The target is coatomer subunit zeta from Nosematidae.

Target sequence: MNLIDVYALVISDFKGNSLIKKVFNIENEKLEEIMKKCSTDRDPIFIFEDYLVFCKKEQDLICILVSNINNNEIFLGQAFEEFILALKQVLSKFTKEKIHKKYDVIFLLVDIFVYEGIIAENKSEKMLELLPKRSFESTEGMKVPKGLASVINNASKNFSRYI

Starting minibinder sequence: SDEAVQALLDRIDEARKLLIRNRAKVPEKQYDGWLPVILELKAGVQYYSAAGLVTDEDVRKASELVEKMMDAIRKAANN

A model of the two together, with the target as the first chain:
């Protein structure tokens, strides 16, 4: 059995609709049960079967991290709080509207935080530092994006700087 | 095609995975410099693909770049 840090990471509303859902090792039916329990219960940390669940309610949203009962609760709890701090900087407000407006940046933040079930960054300042800037809209006014070729050329130059 | 773009996105994720798995072996300056570049390339491909503005030449150039990235990461991790 592969033991990973994170079995799922979810940001949902209080009506059971997931806005962001990353699943690494949990069946959908179990995740739905956990999400329902998070929406109705007040406990920020609980056990559901063999899962350790962290739940943080912020304004209109519920942030959920699902792990294994045998994993390090203190490390996971601290890492989850750091992710929420980073998420707060990206969103400003925990609303459905903000999630939709910043969807691409949030997916990148999640990928920086956890990848293939392993926590890759556990400090909010580092997560934010590693976020790419939104460089695809370059202007005030109606300028056209420069295209994927420009992105490729910039990536080539920037990558080579560190070889 | 959509199939070629998805293969490219998968390959970019493989480069990211390779870098992360070798974090302990890759010097911190290279890791910190390279990870944002890989992520920005992925975001750019996703953005222009959703806009329908990706050419076969773009896919070929991006794929070639990703292979160079992976080679460089392997070299940094083995040194």
């Amino acid at each position: 059995m592969n033991l990973i840090d994170v079995y799922a990471l979810v940001i949902s509303d209080f009506k059971g609709n997931s806005l962001i859902k990353k699943v690494f090792n949990i069946e959908n039916e179990k995740l739905e049960e956990i999400m329902k329990k998070c929406s109705t219960d007040r406990d920020p940390i609980f056990i559901f079967e063999d899962y350790l669940v962290f739940c943080k309610k912020e304004q209109d949203l519920i942030c959920i991290l699902v792990s294994n009962i045998n994993n390090n609760e203190i490390f996971l709890g601290q890492a989850f709080e750091e992710f929420i701090l980073a998420l707060k900087q990206v969103l400003s407000k925990f609303t459905k509207e903000k999630i939709h407006k910043k969807y691409d940046v949030i997916f990148l933040l999640v990928d920086i935080f956890v990848y293939e079930g392993i926590i890759a960054e556990n400090k909010s300042e580092k997560m934010l530092e590693l976020l790419p800037k939104r460089s695809f809209e370059s202007t005030e006014g109606m300028k056209v994006p420069k295209g994927l070729a420009s992105v490729i050329n910039n990536a080539s130059k920037n990558f080579s700087r560190y070889i | 095609s959509d199939e070629a773009v998805q293969a490219l996105l998968d390959r970019i994720d493989e480069a990211r995975k390779l870098l992360i798995r070798n974090r302990a072996k890759v010097p911190e300056k290279q890791y910190d410099g390279w990870l944002p570049v890989i992520l920005e390339l992925k975001a750019g491909v996703q953005y222009y693909s959703a806009a329908g503005l990706v050419t076969d030449e773009d896919v070929r150039k991006a794929s070639e770049l990703v292979e160079k990235m992976m080679d460089a990461i392997r070299k940094a991790a083995n040194n």

Every structure here, and every gain, loss or lack of change, is estimated by computation rather than measured.

The first variant changes binder W to Y at position 34 and E to S at position 40, both in helix 2. W34 lies against target F159, Y162 and I163 and hydrogen-bonds to the F159 backbone, while E40 grazes target P132, F136 and V151. The modelled interface deteriorates, and the binder cannot be placed reliably. The smaller ring may cover the hydrophobic patch less well, although either substitution could be responsible.

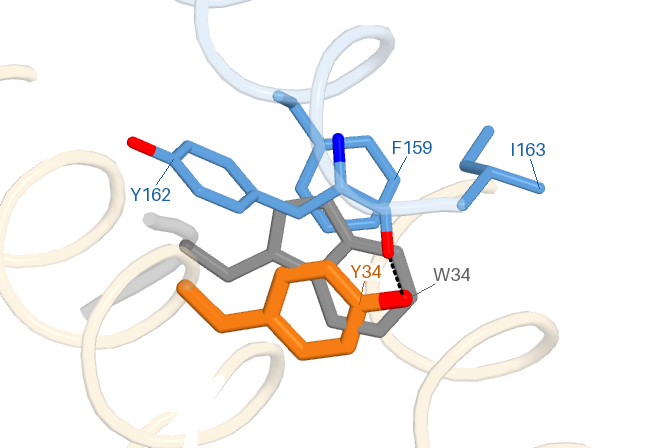
W to Y at position 34 beside target F159, Y162 and I163, with the old side chain gray, the new one orange and target residues blue. Here and below, any dashes link polar atoms that lie close in one sampled model; only those that persist from model to model count as bonds in the text.

The next variant makes R to M at position 16, in helix 1, and M to Y at position 69, in helix 3. R16 forms a salt bridge with target D111 and touches Y115; M69 touches target F159. The pair is predicted to be advantageous and becomes the running best. M16 keeps only the Y115 contact. Y69 stays against F159 and adds hydrogen bonds to target N158 and the backbone of A155 and F159, which may offset the lost salt bridge.

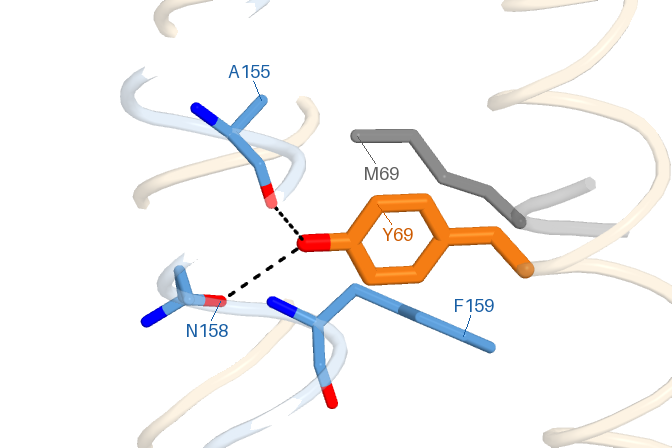
M to Y at position 69, with target A155, N158 and F159.

In helix 1, I to K at position 20 is paired with R to D at position 21. I20 rests on target Y115, I118 and A120, and R21 on I118. By the model, this variant is far less likely to bind, and its placement is uncertain. A charge at a hydrophobic contact, or another acid near an acidic loop, could explain this.

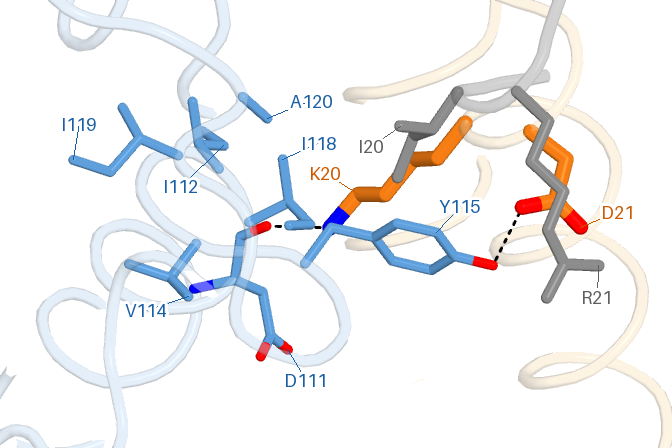
I to K at position 20 and R to D at position 21, near target Y115, I118 and A120.

D to Y at position 13 comes with R to N at position 23. D13 hydrogen-bonds to target Y115 close to E116, while R23 bonds to the target's A120 backbone and pairs with E121. The substitutions are predicted to be severely damaging. No dependable arrangement emerges, perhaps because helix 1 needs these polar anchors.

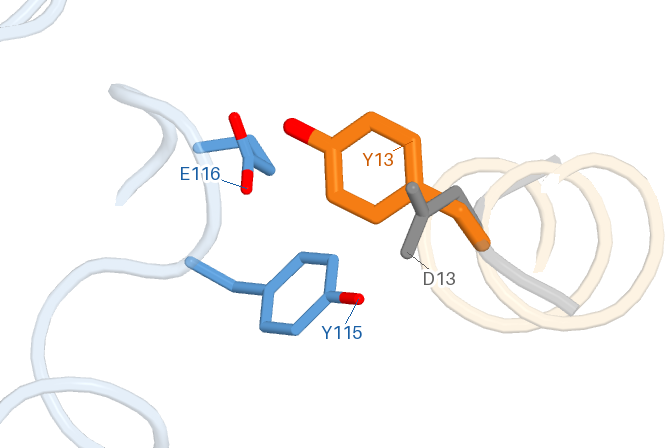
D to Y at position 13, overlaid on the earlier pose beside target Y115 and E116.

Another variant makes V to Y at position 37, which touches target A155 and N158, and A to I at position 72, which touches target F159. Both together are predicted to be tolerated, leaving the running best in place. Y37 keeps the same partners and I72 also reaches target I163, but binder K29 and Q30 lose their packing against Y162, possibly cancelling any gain.

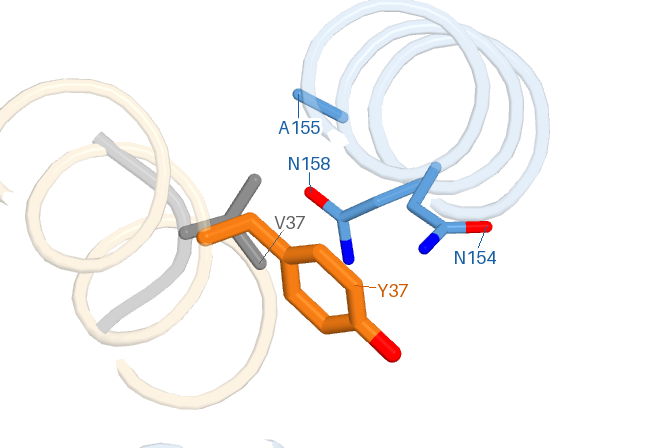
V to Y at position 37, with target N154, A155 and N158.

I to T at position 20, E to M at position 40 and L to V at position 65 are tested together. I20 meets target Y115, I118 and A120; E40 meets P132; L65 meets A155, S156 and F159. The modelled interface deteriorates sharply, with no trustworthy placement. Shortening the hydrophobic side chains at 20 and 65 may leave gaps, but the effects cannot be separated.

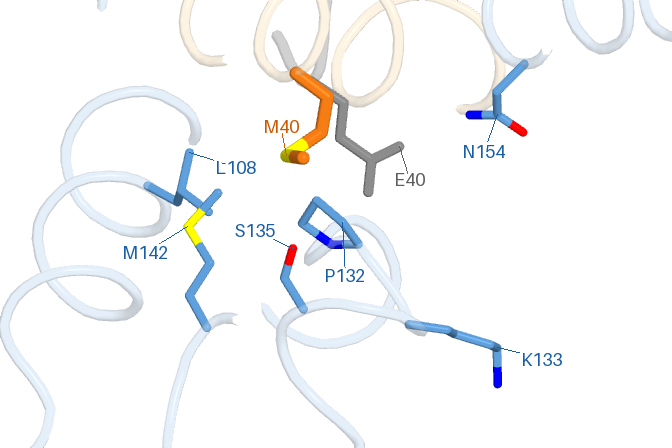
E to M at position 40, near target L108, P132 and N154.

Next come V to A at position 37, beside target A155 and N158, and Y to F at position 48. Y48 contacts target F136, G147 and L148 and hydrogen-bonds to the P145 and G147 backbone. Predicted binding is essentially unchanged, and neither is retained. A37 keeps only N158, while F48 preserves the ring contacts, suggesting that the hydroxyl is dispensable.

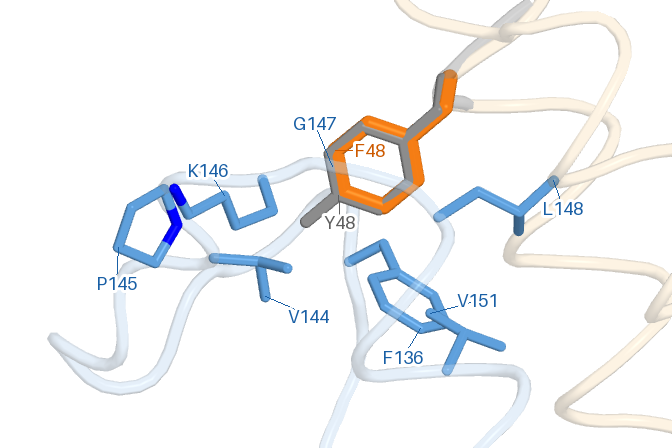
Y to F at position 48, near target F136, P145, G147 and L148.

A helix 1 variant combines M to R at position 16, K to E at position 17 and R to L at position 21, whose original residues touch target Y115, E116 and I118, respectively. It is predicted to weaken binding greatly. R16 touches D111 again without recovering the salt bridge, E17 shifts to Y115, and L21 disengages. Repulsion between binder E17 and target E116 may contribute.

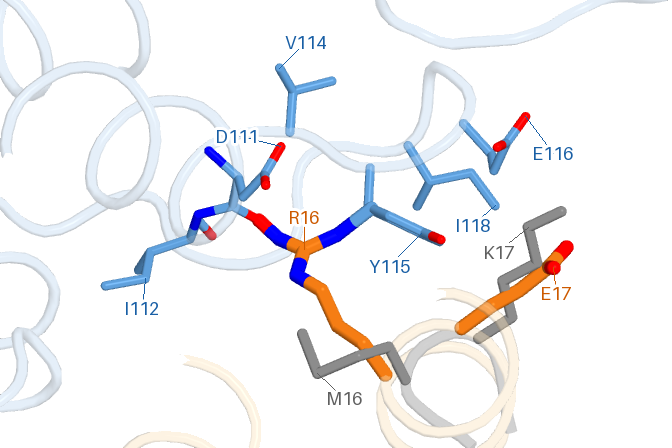
M to R at position 16 and K to E at position 17, near target D111, Y115 and E116.

E to A at position 40 is combined with V to N at position 54 and D to E at position 58. E40 touches target P132, while V54, in a loop, and D58, in helix 3, touch target L148. By the model, binding becomes less likely. E58 gains a hydrogen bond to the target's A149 backbone, but A40 loses P132 and N54 only brushes L148. The lost packing probably outweighs the new bond.

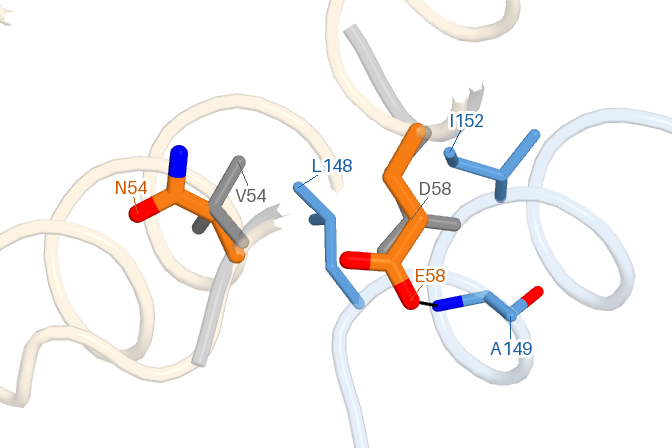
D to E at position 58 and V to N at position 54, with target L148, A149 and I152.

L to F at position 35 is now paired with Y to F at position 48. L35 scarcely reaches target L130; Y48 lies against target F136, G147 and L148, with hydrogen bonds to the nearby backbone. The modelled interface improves, and both enter the running best. F35 spans target I112, A120 and L130, while F48 keeps G147 and L148. Since F48 appeared earlier in a neutral variant, fuller hydrophobic packing at 35 is the likelier cause.

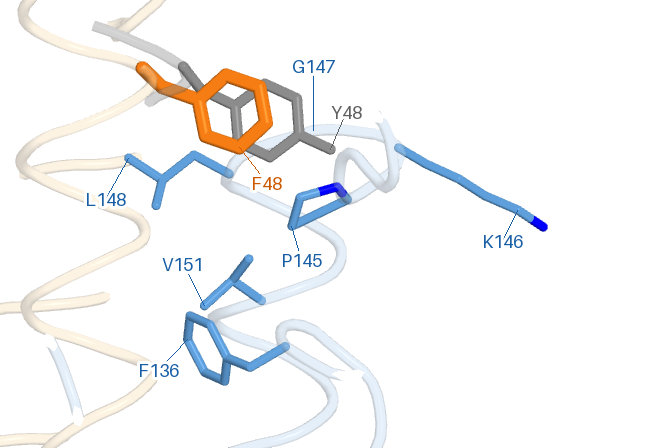
Y to F at position 48, beside target F136, G147 and L148.

The following variant makes R to E at position 23, the partner of target E121, and P to A at position 36, which sits against target L130 and P132. The combination is predicted to be damaging. E23 makes no lasting contact and A36 only skims L130, so charge reversal and reduced packing are both plausible causes.

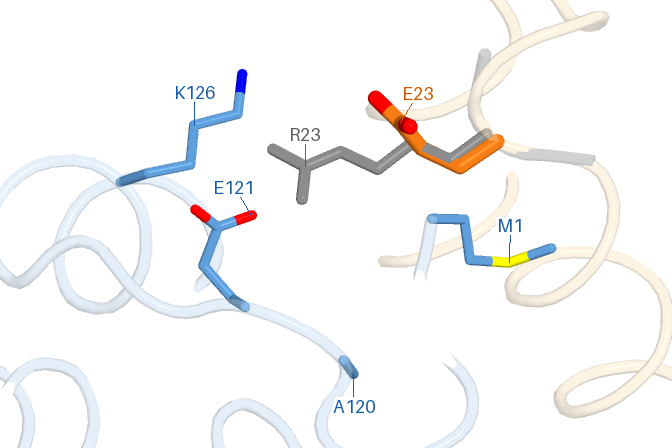
R to E at position 23, near target A120, E121 and K126.

G to W at position 33 accompanies L to W at position 39. G33 grazes target Y162, whereas L39 nestles among target L108, D111, I112, Y115 and P132. Predicted binding weakens substantially. W33 reaches target N158, R161 and Y162, but binder K29 and W34 lose Y162. W39 hydrogen-bonds to D111 and keeps L108 while giving up its other partners. The large rings probably disrupt an already close fit.

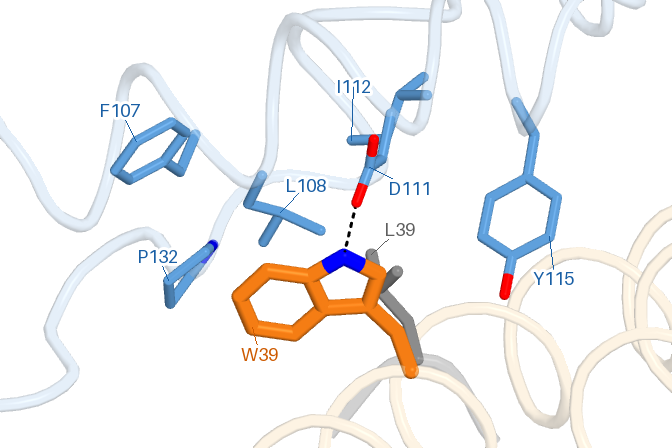
L to W at position 39, among target L108, D111, I112, Y115 and P132.

D to E at position 13 is tested with K to G at position 29. D13 contacts target Y115 and E116, and K29 contacts target Y162. The model makes this variant much less likely to bind. E13 keeps the same interactions, G29 nearly loses Y162, and some packing by binder K17, F35 and L39 disappears. Glycine may destabilize helix 2, but the contacts alone do not explain so large an effect.

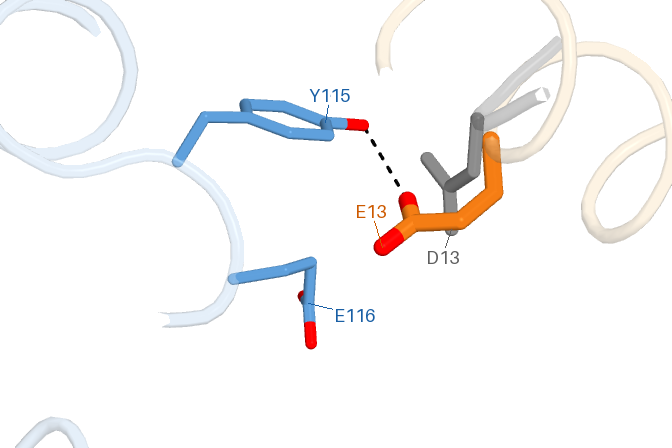
D to E at position 13, with target Y115 and E116.

Another pair is K to Y at position 17 and D to M at position 32. K17 touches target E116 and I118; D32 pairs with target K126 close to E129. These are predicted to be tolerated, without displacing the running best. Y17 adds Y115, and M32 lies along K126, E129 and L130, apparently trading a salt bridge for packing of similar value.

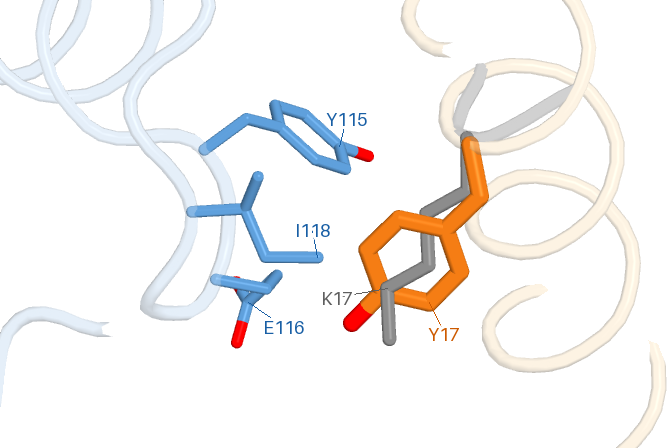
K to Y at position 17, with target Y115, E116 and I118.

I to T at position 20 returns with F to P at position 35. I20 contacts target Y115 and A120, and F35 contacts I112, A120 and L130. The modelled interface deteriorates markedly. The binder shifts, and neither new residue holds a contact. Both remove hydrophobic bulk, and proline may also distort helix 2.

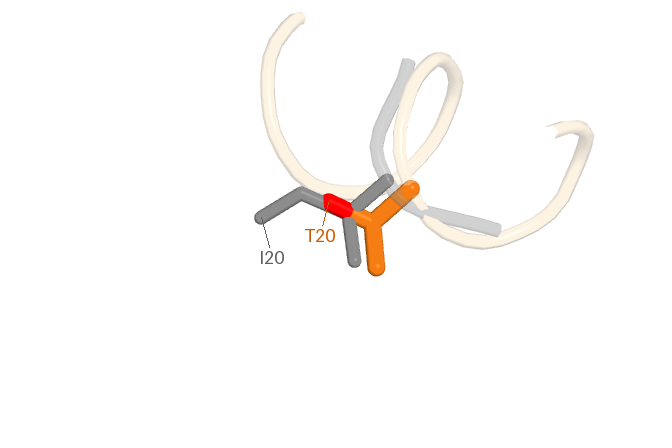
I to T at position 20, with the earlier binder overlaid on the new pose and no target residue near enough to draw.

A further variant makes K to V at position 17, V to T at position 37 and Q to I at position 46. K17 touches target E116 and I118, V37 touches A155 and N158, and Q46 has no stable partner. The set is predicted to strengthen binding and becomes the running best. V17 and T37 keep those contacts, T37 adds a hydrogen bond to N158, and I46 stays unengaged. Binder R21 also gains a bond to the target's L3 backbone. These bonds may help, though no substitution is isolated.

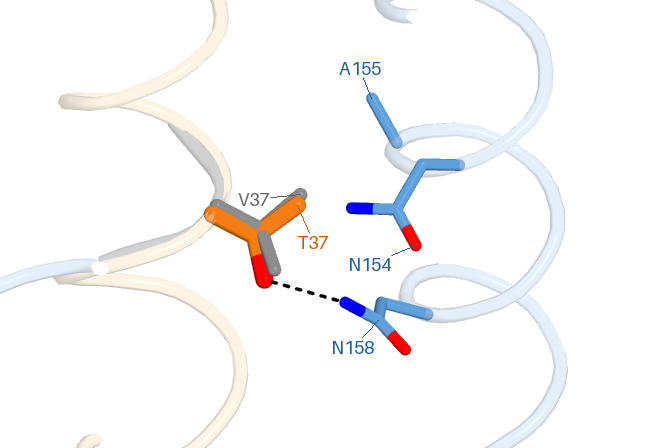
V to T at position 37, beside target N154, A155 and N158.

This design is the best overall, with a confidently modelled interface predicted to be far better than the starting one. It carries M16, V17, F35, T37, I46, F48 and Y69.

Final sequence: SDEAVQALLDRIDEAMVLLIRNRAKVPEKQYDGWFPTILELKAGVIYFSAAGLVTDEDVRKASELVEKYMDAIRKAANN

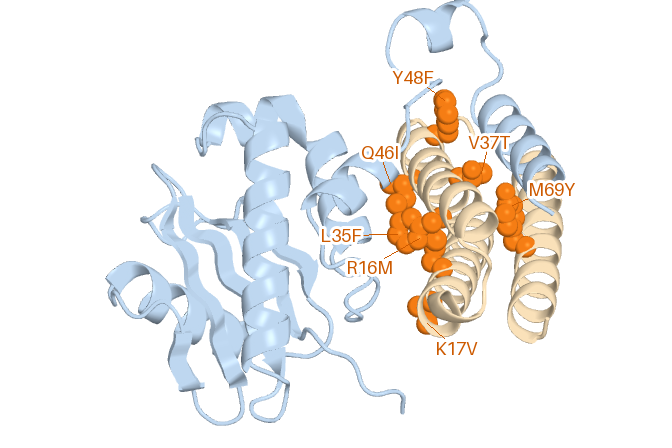
The final complex, with the target pale blue, the binder pale orange and side chains that differ from the start as orange spheres.

For this target, the predictions favor well-fitted hydrophobic side chains: binder I20, F35, P36 and L39 against the surface around target I112, Y115, A120, L130 and P132; F48 and V54 at target L148; and W34, L65 and Y69 along the target's stretch from A155 to I163. They also favor polar partners, with binder D13 at target Y115, R23 at E121, E40 at N154, T37 at N158 and the Y69 hydroxyl at the nearby backbone. Positions 17, 32, 37 and 72 accept some variety.

The predictions disfavor variants with polar residues at 20 or 54, new acids at 17, 21 or 23, tryptophans at 33 and 39, or glycine at 29 and proline at 35 within helix 2. Because substitutions were tested in groups, each of these preferences remains an inference.